The binder covers a largely helical face of a pyrin domain-containing protein from Percomorphaceae fish, along with an adjoining loop. It is a nanobody (VHH), and residues are numbered sequentially along each chain shown, not by an antibody scheme. All structures and binding effects here come from computation, not measurement.

Target: MTTFTEVLLQTLEDLGDDDFKKFKWYLWQKGALDGFPEIGKSRLENADRLDTVDQMVQTYGTNTVKVTRIVLVKINQNNLPNPSESDLHRALHHRGRDWRGQ

Starting binder: QLQLVETGGGLVKPGGSLRLSCVVSGFTVSNHTMAWVRQAPGKELEWVSSIFAFFELIYYEDSVKGRFTISTDNAKNTLYLQMSSLKPEDTAVYYCARAKRIFRRGDFDHWGQGTQVTVSS

Folding the sequences together gives this model.
């Protein structure tokens, strides 16, 4: 079905650009990864999301998922906000149609 | 195409327990950040808990920490919320939702229909 590298790529897509910059920043920070080695800044600074997945798989192998989790935890340091009313309005419309559309 | 269907709500006395289920079709539940969001009568939507099972990331709103447990079952493609030590203020419609962004609890692209939980004497 969906491979772990496809899940990882989608995860980096779901970060948005600012959080993706932070994601790469943590990957090249010495000592930030619970003992896993950093990836050199020169390999990542201009890397897109696909390049970043490739670099992580090359560097971490079977530990790629664990390193991803470490970085995601570091990025998520604040409480999450409540859903917006526009998200609710759109979601309720979708739910009423898509959920029962058959 | 995508469906999220909540079940397991009902009437329960304070201190009681319920398990909510959200059966998912159209995508793999563990490959996305999934959430429970609730709406009490006359109140705004409130994020309750999130899980990104693939990365073993689990988060709880402070008022439910220690009382609620979020989990998934990949074989059944189902999201759960185990609720215990229920209080009247937990009374709400509980929605299963898929997050659009990993760190944005206010940005959901798919929702279930909701299931009513009522905690009352």
């Amino acid at each position: 079905m969906t491979t772990f590298t496809e899940v990882l790529l989608q995860t980096l897509e779901d970060l948005g650009d600012d959080d993706f910059k932070k994601f790469k920043w943590y990957l090249w920070q010495k000592g930030a990864l619970d003992g896993f080695p950093e990836i050199g800044k020169s390999r990542l600074e201009n890397a897109d999301r696909l390049d970043t997945v490739d670099q992580m798989v090359q560097t971490y192998g079977t530990n790629t998922v664990k390193v991803t989790r470490i970085v995601l935890v570091k990025i998520n340091q604040n409480n999450l906000p409540n859903p917006s009313e526009s998200d609710l309005h759109r979601a309720l419309h979708h739910r009423g149609r898509d959920w029962r559309g058959q | 195409q995508l469906q999220l269907v909540e079940t397991g709500g009902g009437l329960v006395k304070p201190g009681g327990s319920l398990r909510l289920s959200c059966v998912v079709s159209g995508f793999t539940v563990s490959n996305h950040t999934m959430a429970w969001v609730r709406q009490a009568p006359g109140k705004e939507l409130e994020w309750v808990s999130s899980i990104f099972a693939f990365f073993e990331l689990i988060y709880y709103e402070d008022s439910v920490k220690g009382r609620f447990t979020i989990s998934t079952d990949n074989a059944k493609n189902t999201l759960y919320l185990q609720m215990s030590s229920l209080k009247p203020e937990d009374t709400a419609v509980y929605y299963c939702a898929r997050a659009k962004r990993i760190f944005r609890r206010g940005d959901f692209d798919h929702w279930g229909q909701g299931t009513q939980v009522t905690v009352s004497s």

At the start, the binder's CDR2 lays F54, F55 and L57 across target F4, V7, T11, V65, T68, R69 and L72. In CDR3, I102 and F103 cover target T11, D14, L15, L72, I75 and N76, while R105 reaches the loop at target N79 and L80. Every mutation is in the binder, and each round is built on and compared with the running best.

Round 1, K100D/R105V, leaves predicted binding about the same. Binder position 100 only grazes target D14 as either lysine or aspartate, which may be why the charge reversal is tolerated. V105 trades the arginine's contacts with target N79 and L80 for a nonpolar one with L88, and binder W111 picks up target R95. The starting design remains the running best.

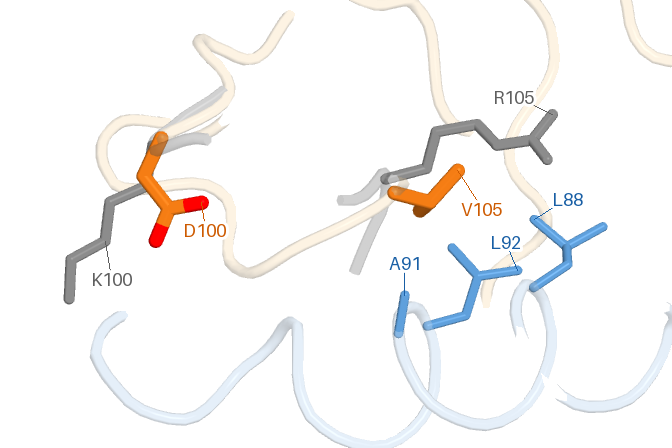
K100D/R105V near target L88, A91 and L92, with the old binder laid onto the new pose, old side chains gray, new ones orange and target residues blue. Each close-up shows one of several predicted models, with close polar atoms joined by dashes; the text goes by what most predictions agree on, which may be fewer bonds.

Round 2 makes F55Y, and the modelled interface improves. The phenylalanine lies against target T11, V65, T68, R69 and L72. Tyrosine keeps them all and adds a hydrogen bond to T11 and a backbone hydrogen bond to R69. A ring tipped with a hydroxyl plausibly suits a site that mixes aliphatic side chains with threonines. The pose also shifts, bringing binder L45 against target W99, so the gain need not come from the hydroxyl's bond itself. F55Y is carried forward.

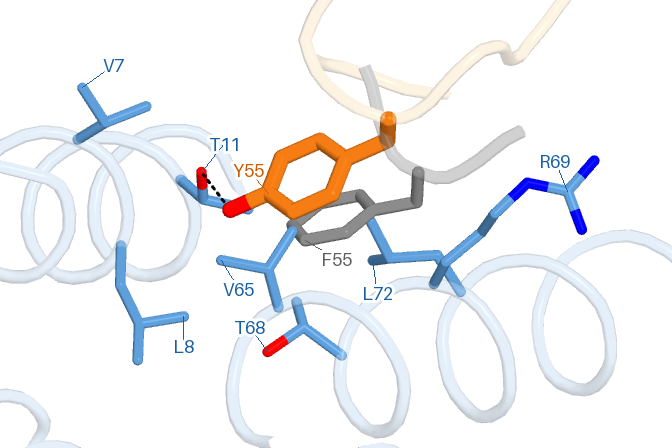
F55Y among target T11, V65, T68, R69 and L72.

In round 3, L57T/Y59Q is far inferior by the score. Binder L57 had rested against target R69 and L72, and binder Y59 against target N76. The variant cannot be placed reliably, so its contacts are unknown. Two smaller, more polar side chains may leave CDR2 with too little surface to bury, but neither mutation can be singled out.

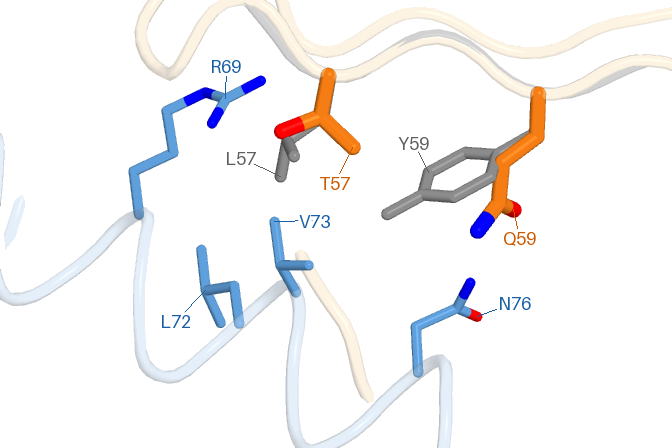
L57T/Y59Q laid onto the earlier pose, beside target R69, L72, V73 and N76.

R101G, in round 4, makes little difference to the score and is not kept. The arginine's hydrogen bond to the backbone of target E13 gives way to a glancing contact with D14. The pose shifts, and binder L45, Y95 and W111 all leave target W99. Neither the arginine nor those framework contacts appear essential.

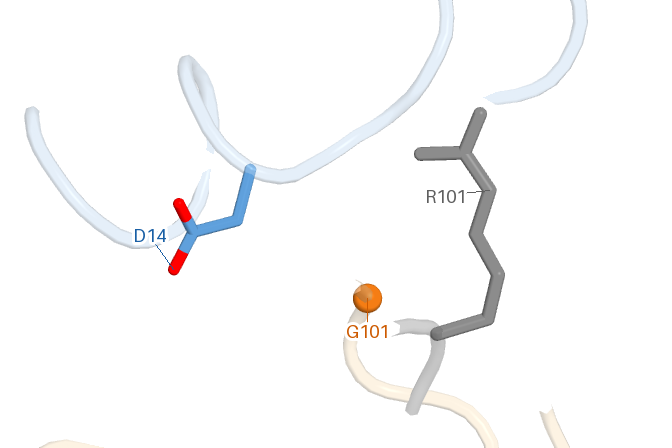
R101G beside target D14, with the old binder laid onto the new pose.

Round 5 tries L57Y, which is predicted to diminish binding sharply. Tyrosine retains the leucine's contacts with target R69 and L72 and extends to N78 and L80. In the shifted pose, binder Y59 moves from target N76 to N78 and L80, and binder E56 loses its backbone hydrogen bond to target R69. The larger ring may push CDR2 out of a better arrangement, a cost that the added contacts do not offset.

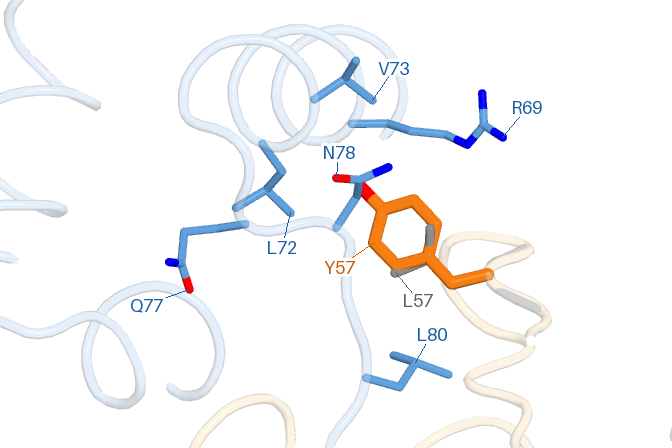
L57Y with target R69, L72, N78 and L80, the old binder overlaid on the new pose.

With F54I in round 6, the modelled interface holds about level. Phenylalanine spans target F4, V7 and V65, whereas isoleucine reaches only F4. Contacts appear elsewhere, including binder F52 with target T11 and binder L45 with target L88, and these may compensate. A smaller hydrophobic residue seems acceptable here, but the running best keeps F54.

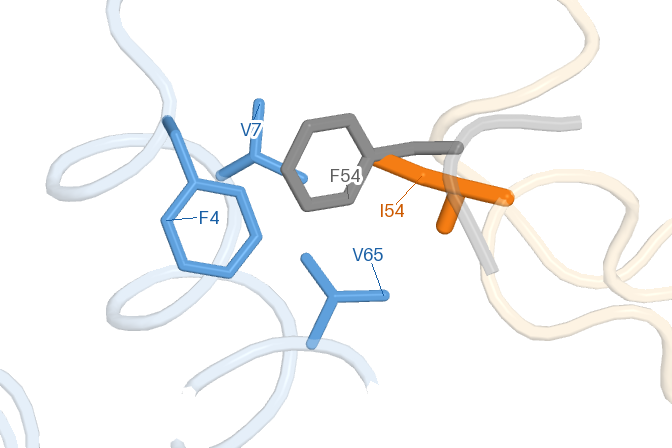
F54I next to target F4, V7 and V65.

Round 7 pairs Y55A/R104L, and the modelled interface deteriorates. Alanine only brushes target V65, R69 and L72, giving up the ring's packing and the hydrogen bond to T11. Binder position 104 has no lasting contact before or after. The vacated ring site is the likelier cause, though the pair does not isolate it. The shifted pose gains a salt bridge from binder R105 to target D19, which is evidently not enough.

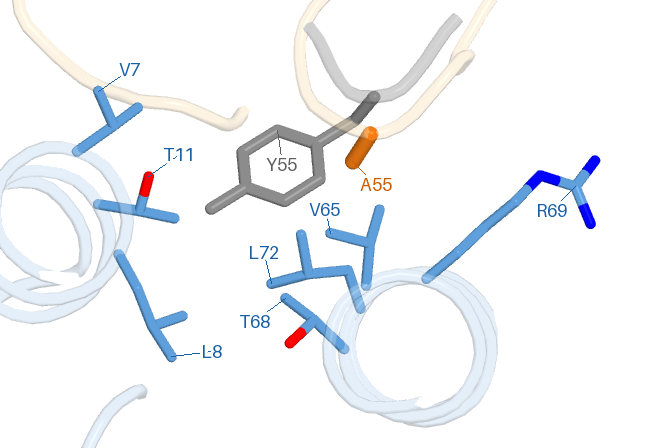
Y55A among target T11, V65, T68, R69 and L72.

Y55R/F103Y, in round 8, is predicted to diminish binding greatly. In the running best, binder Y55 sits between target T11 and L72, and binder F103 lies against target L15, L72, I75 and N76. No dependable pose emerges for the variant. Burying a charged arginine in the ring site at position 55 is plausibly costly, although this round cannot separate the two mutations.

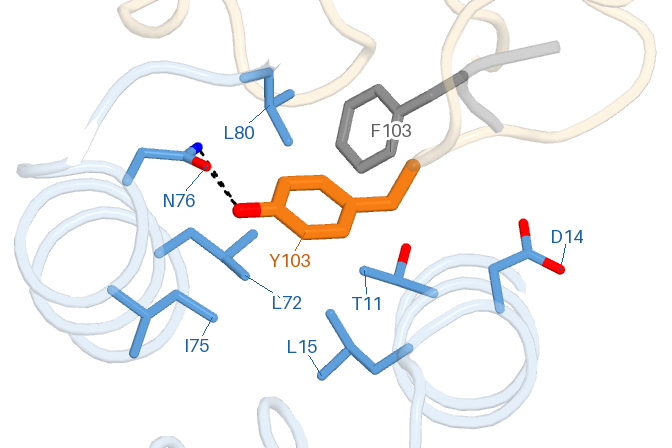
F103Y with target L15, L72, I75 and N76.

Round 9 brings I102P/R104S, which is superior by the score. Proline keeps the isoleucine's contacts with target T11, D14 and L15 and adds L72, while the backbone hydrogen bond with D14 disappears. Where binder R104 had no stable partner, S104 bonds to target N76 through both side chain and backbone. The pose shifts, and binder Y59 leaves N76. Proline may stiffen CDR3 in a useful shape while serine ties it to the target loop, but their shares are unknown. Both join Y55 in the running best.

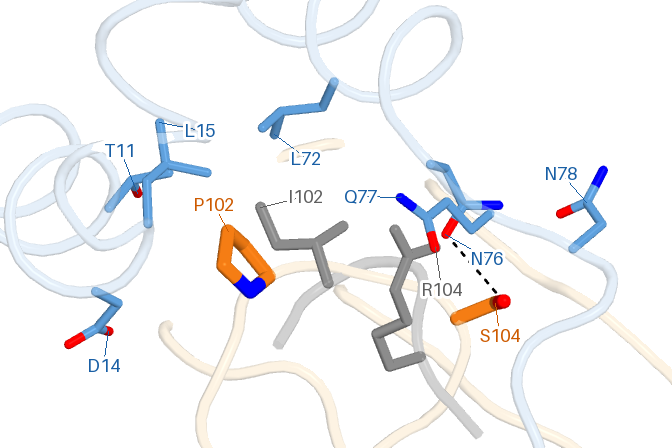
I102P/R104S with target T11, D14, L15, L72 and N76, the old binder overlaid on the new pose.

In round 10, F52Y/F108L is inferior by the score. Binder Y52 turns a marginal contact with target T11 into a hydrogen bond, and binder L108 still meets target P83, as the phenylalanine did. Elsewhere, binder F103 loses target L15. That loss or the smaller surface at position 108 may matter, but the contacts give no clear answer.

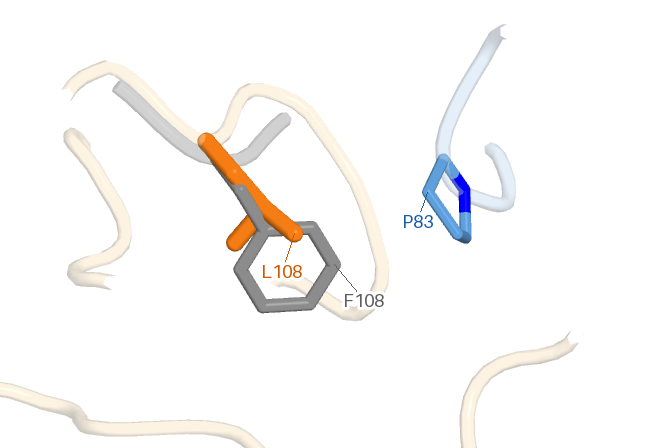
F108L beside target P83.

Round 11 tests F52Y/P102I, and the modelled interface deteriorates badly. Binder Y52 again bonds to target T11. Isoleucine recovers the backbone hydrogen bond with target D14 but lacks the proline's contact with L72. As the pose shifts, binder F54 loses target F4 and binder R105 loses target L80. This fits a role for proline in setting the loop, although F52Y is present in both this round and the previous one and may contribute.

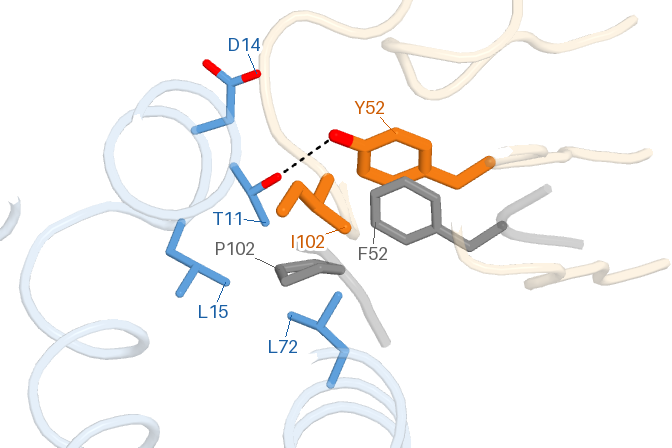
F52Y/P102I near target T11, D14, L15 and L72.

F108I/D109I, in round 12, is predicted to diminish binding. Binder position 108 loses its contact with target P83. Binder position 109, formerly at the fringe of target A91, now lies against target D14 in a different pose. Two adjacent branched, hydrophobic residues may reshape the base of CDR3, and isoleucine offers an aspartate no polar partner.

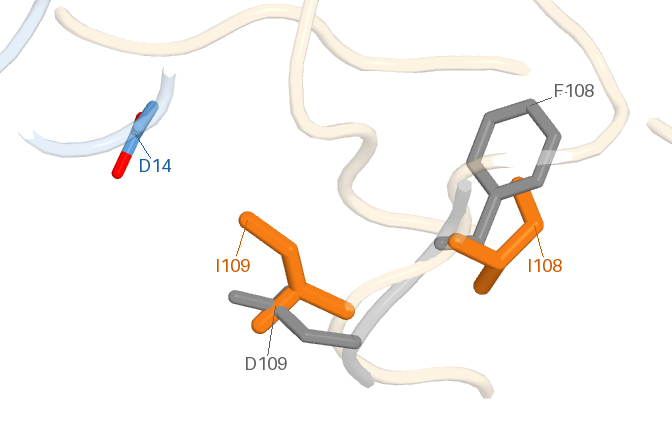
F108I/D109I and target D14, with the old binder laid onto the new pose.

Round 13, Y55F/R101G, scores about level with the running best and is not adopted. Phenylalanine keeps target T11, V65, T68 and L72 and the backbone bond to R69, but has no hydroxyl to offer T11. Glycine removes the salt bridge that binder R101 now makes with target D19. In this background the ring at position 55 seems to matter more than its hydroxyl, which tempers the lesson of round 2.

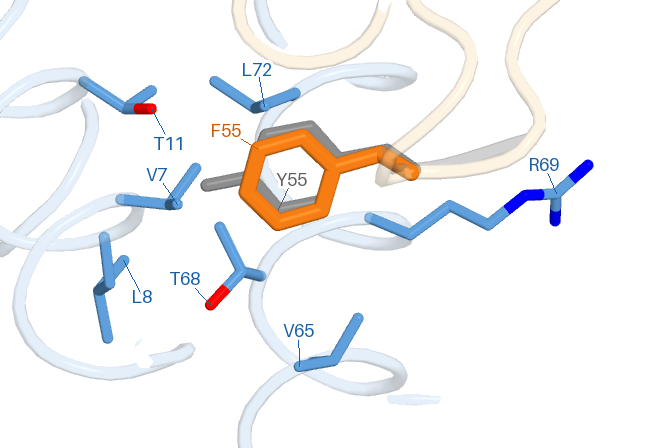
Y55F among target T11, V65, T68, R69 and L72.

With E56W in round 14, the modelled interface deteriorates. Glutamate and tryptophan both only skim target R69, so the large ring gains nothing. The losses appear in CDR3, where F103 leaves target L15 and I75 and R105 leaves target L80. Removing a negative charge near target R69 may play a part, but the local contacts do not explain those distant changes.

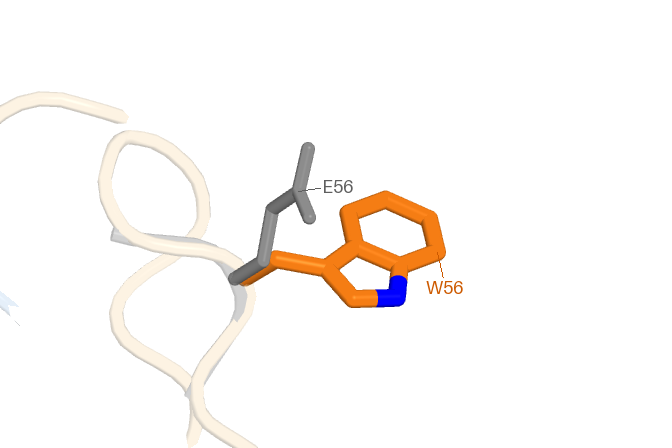
E56W with the old binder laid onto the new pose and no target residue near enough to draw.

Round 15 makes F54D/P102N, which is far inferior by the score. Aspartate hardly reaches target V7 and V65 and loses F4, leaving a charge beside a hydrophobic patch. Asparagine forms hydrogen bonds with target D14 but gives up T11, L15 and L72, and the pose shifts. Both mutations exchange nonpolar packing for polar groups, and either could account for the drop.

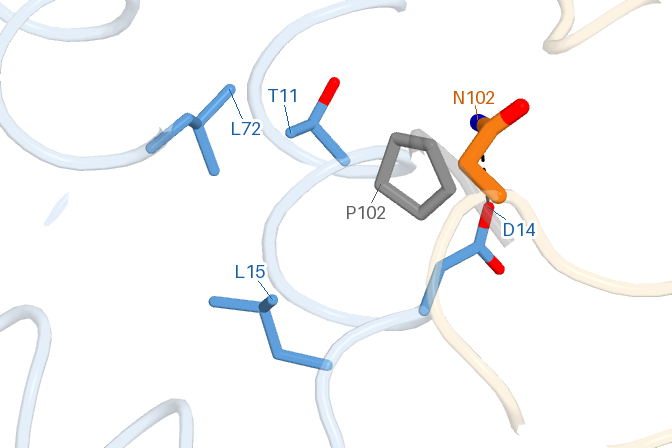
P102N near target T11, D14, L15 and L72.

In round 16, F54L/Y55R is predicted to diminish binding severely. The two binder rings had covered the target surface from F4 and V7 to R69 and L72, and the variant's placement is too uncertain to read. Since isoleucine is tolerated at position 54, and both variants carrying R55 fail to settle, suspicion falls mainly on the arginine.

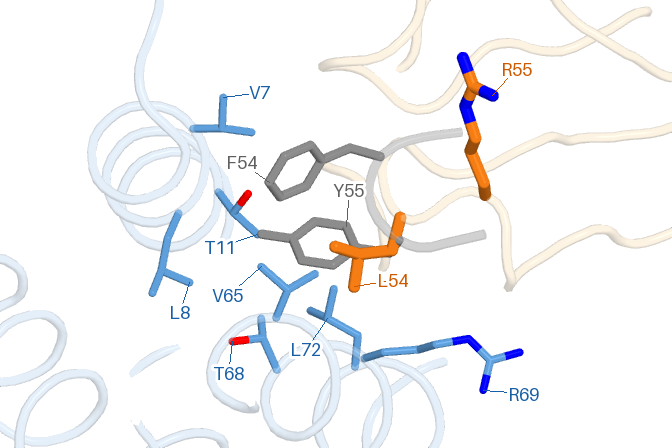
F54L/Y55R laid onto the earlier pose, with target V7, T11, V65, R69 and L72.

Round 17 tests F103Y/F108Y, which is predicted to boost binding. Binder F103 had touched target L15, D19, I75 and N76. Tyrosine keeps L15 and D19, exchanges the other two for L80, and forms a hydrogen bond with D19. Binder Y108 stays against target P83. Pairing a hydroxyl with the target carboxylate is an appealing explanation, but neither mutation is tested alone. The result also suggests that Y103 was not the main trouble in round 8. Both tyrosines are carried forward.

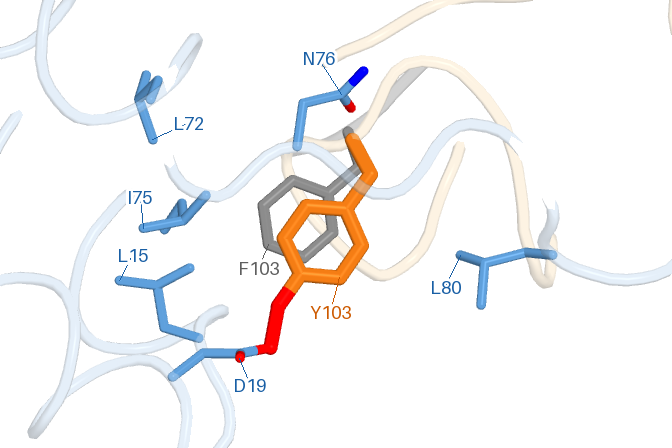
F103Y with target L15, D19, I75, N76 and L80.

With K100N/Y103W in round 18, the modelled interface deteriorates steeply. Binder position 100 remains at the edge of target D14. Tryptophan keeps target L15 and gains L72, but loses L80 and the hydrogen bond to D19 as the pose shifts. Position 100 accepted aspartate in round 1, so a poor fit of the bulkier indole is the more probable cause.

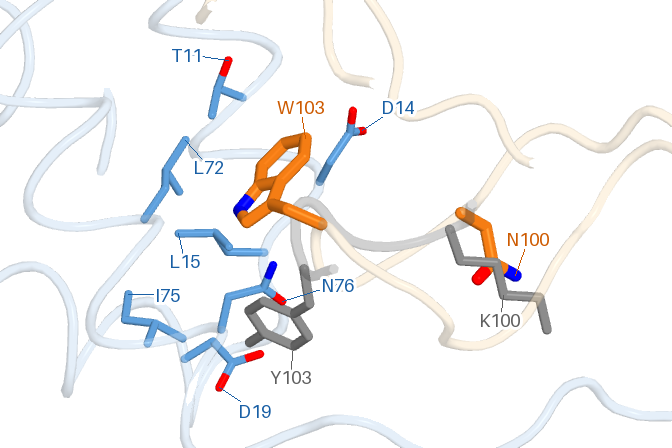
K100N/Y103W near target D14, L15, D19 and L72.

Round 19, S104Q, leaves predicted binding essentially unchanged. Glutamine preserves the serine's side-chain and backbone hydrogen bonds to target N76 and also touches N78, while binder Y103 picks up target Q77. Either polar residue seems able to serve N76, and the extra reach brings no clear benefit. S104 stays.

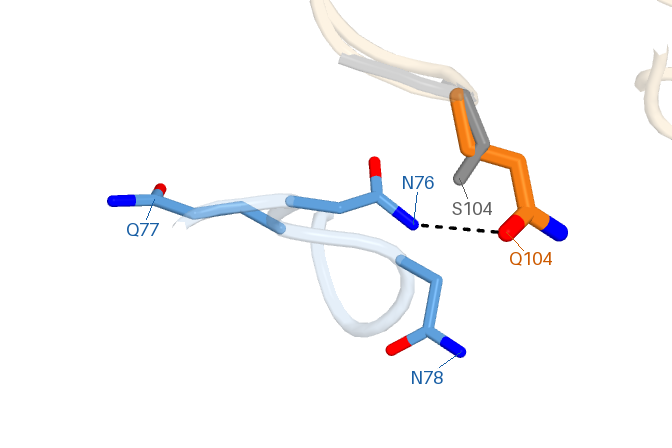
S104Q beside target N76, Q77 and N78.

The overall best is the round 17 design, which carries F55Y/I102P/F103Y/R104S/F108Y. It is far superior to the start by the score, and its interface is predicted with confidence.

Final binder: QLQLVETGGGLVKPGGSLRLSCVVSGFTVSNHTMAWVRQAPGKELEWVSSIFAFYELIYYEDSVKGRFTISTDNAKNTLYLQMSSLKPEDTAVYYCARAKRPYSRGDYDHWGQGTQVTVSS

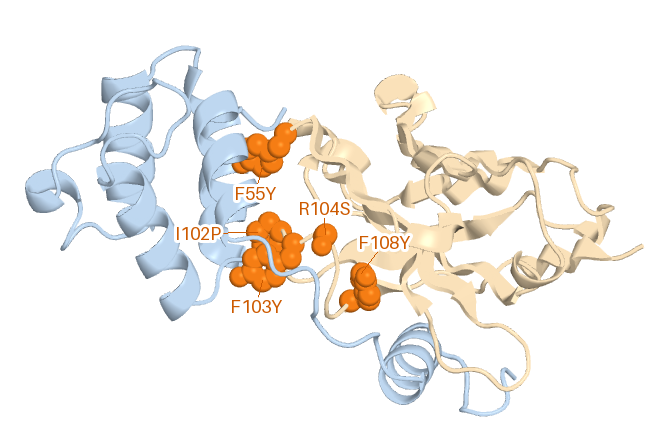
The whole final complex, with the target pale blue, the binder pale orange and the side chains that differ from the start as orange spheres.

Against this target, the predictions favor a binder that covers the helical face with hydrophobic side chains from CDR2 and CDR3 and places hydrogen bonds around them. In CDR2, they favor an aromatic ring at position 55, tyrosine or in some settings phenylalanine, set among target T11, V65, T68 and L72. It is flanked by a hydrophobic residue at 54, facing target F4, and by leucine at 57, facing target R69 and L72. In CDR3, the favored combination is proline at 102 over target T11, L15 and L72, tyrosine at 103 reaching target D19, serine or glutamine at 104 bonded to target N76, and an aromatic residue at 108 against target P83. Most of this CDR3 evidence comes from paired mutations. Binder positions 100, 101 and 105 look more permissive.

The predictions disfavor larger aromatics at binder positions 56 and 57. They also disfavor, again from paired mutations, variants with alanine or arginine at 55, aspartate at 54, asparagine at 102, tryptophan at 103, tyrosine at 52, smaller polar residues at 57 and 59, or aliphatic residues at 108. An added hydrogen bond or contact is not enough to improve predicted binding, and tends not to pay when the surrounding hydrophobic packing is lost.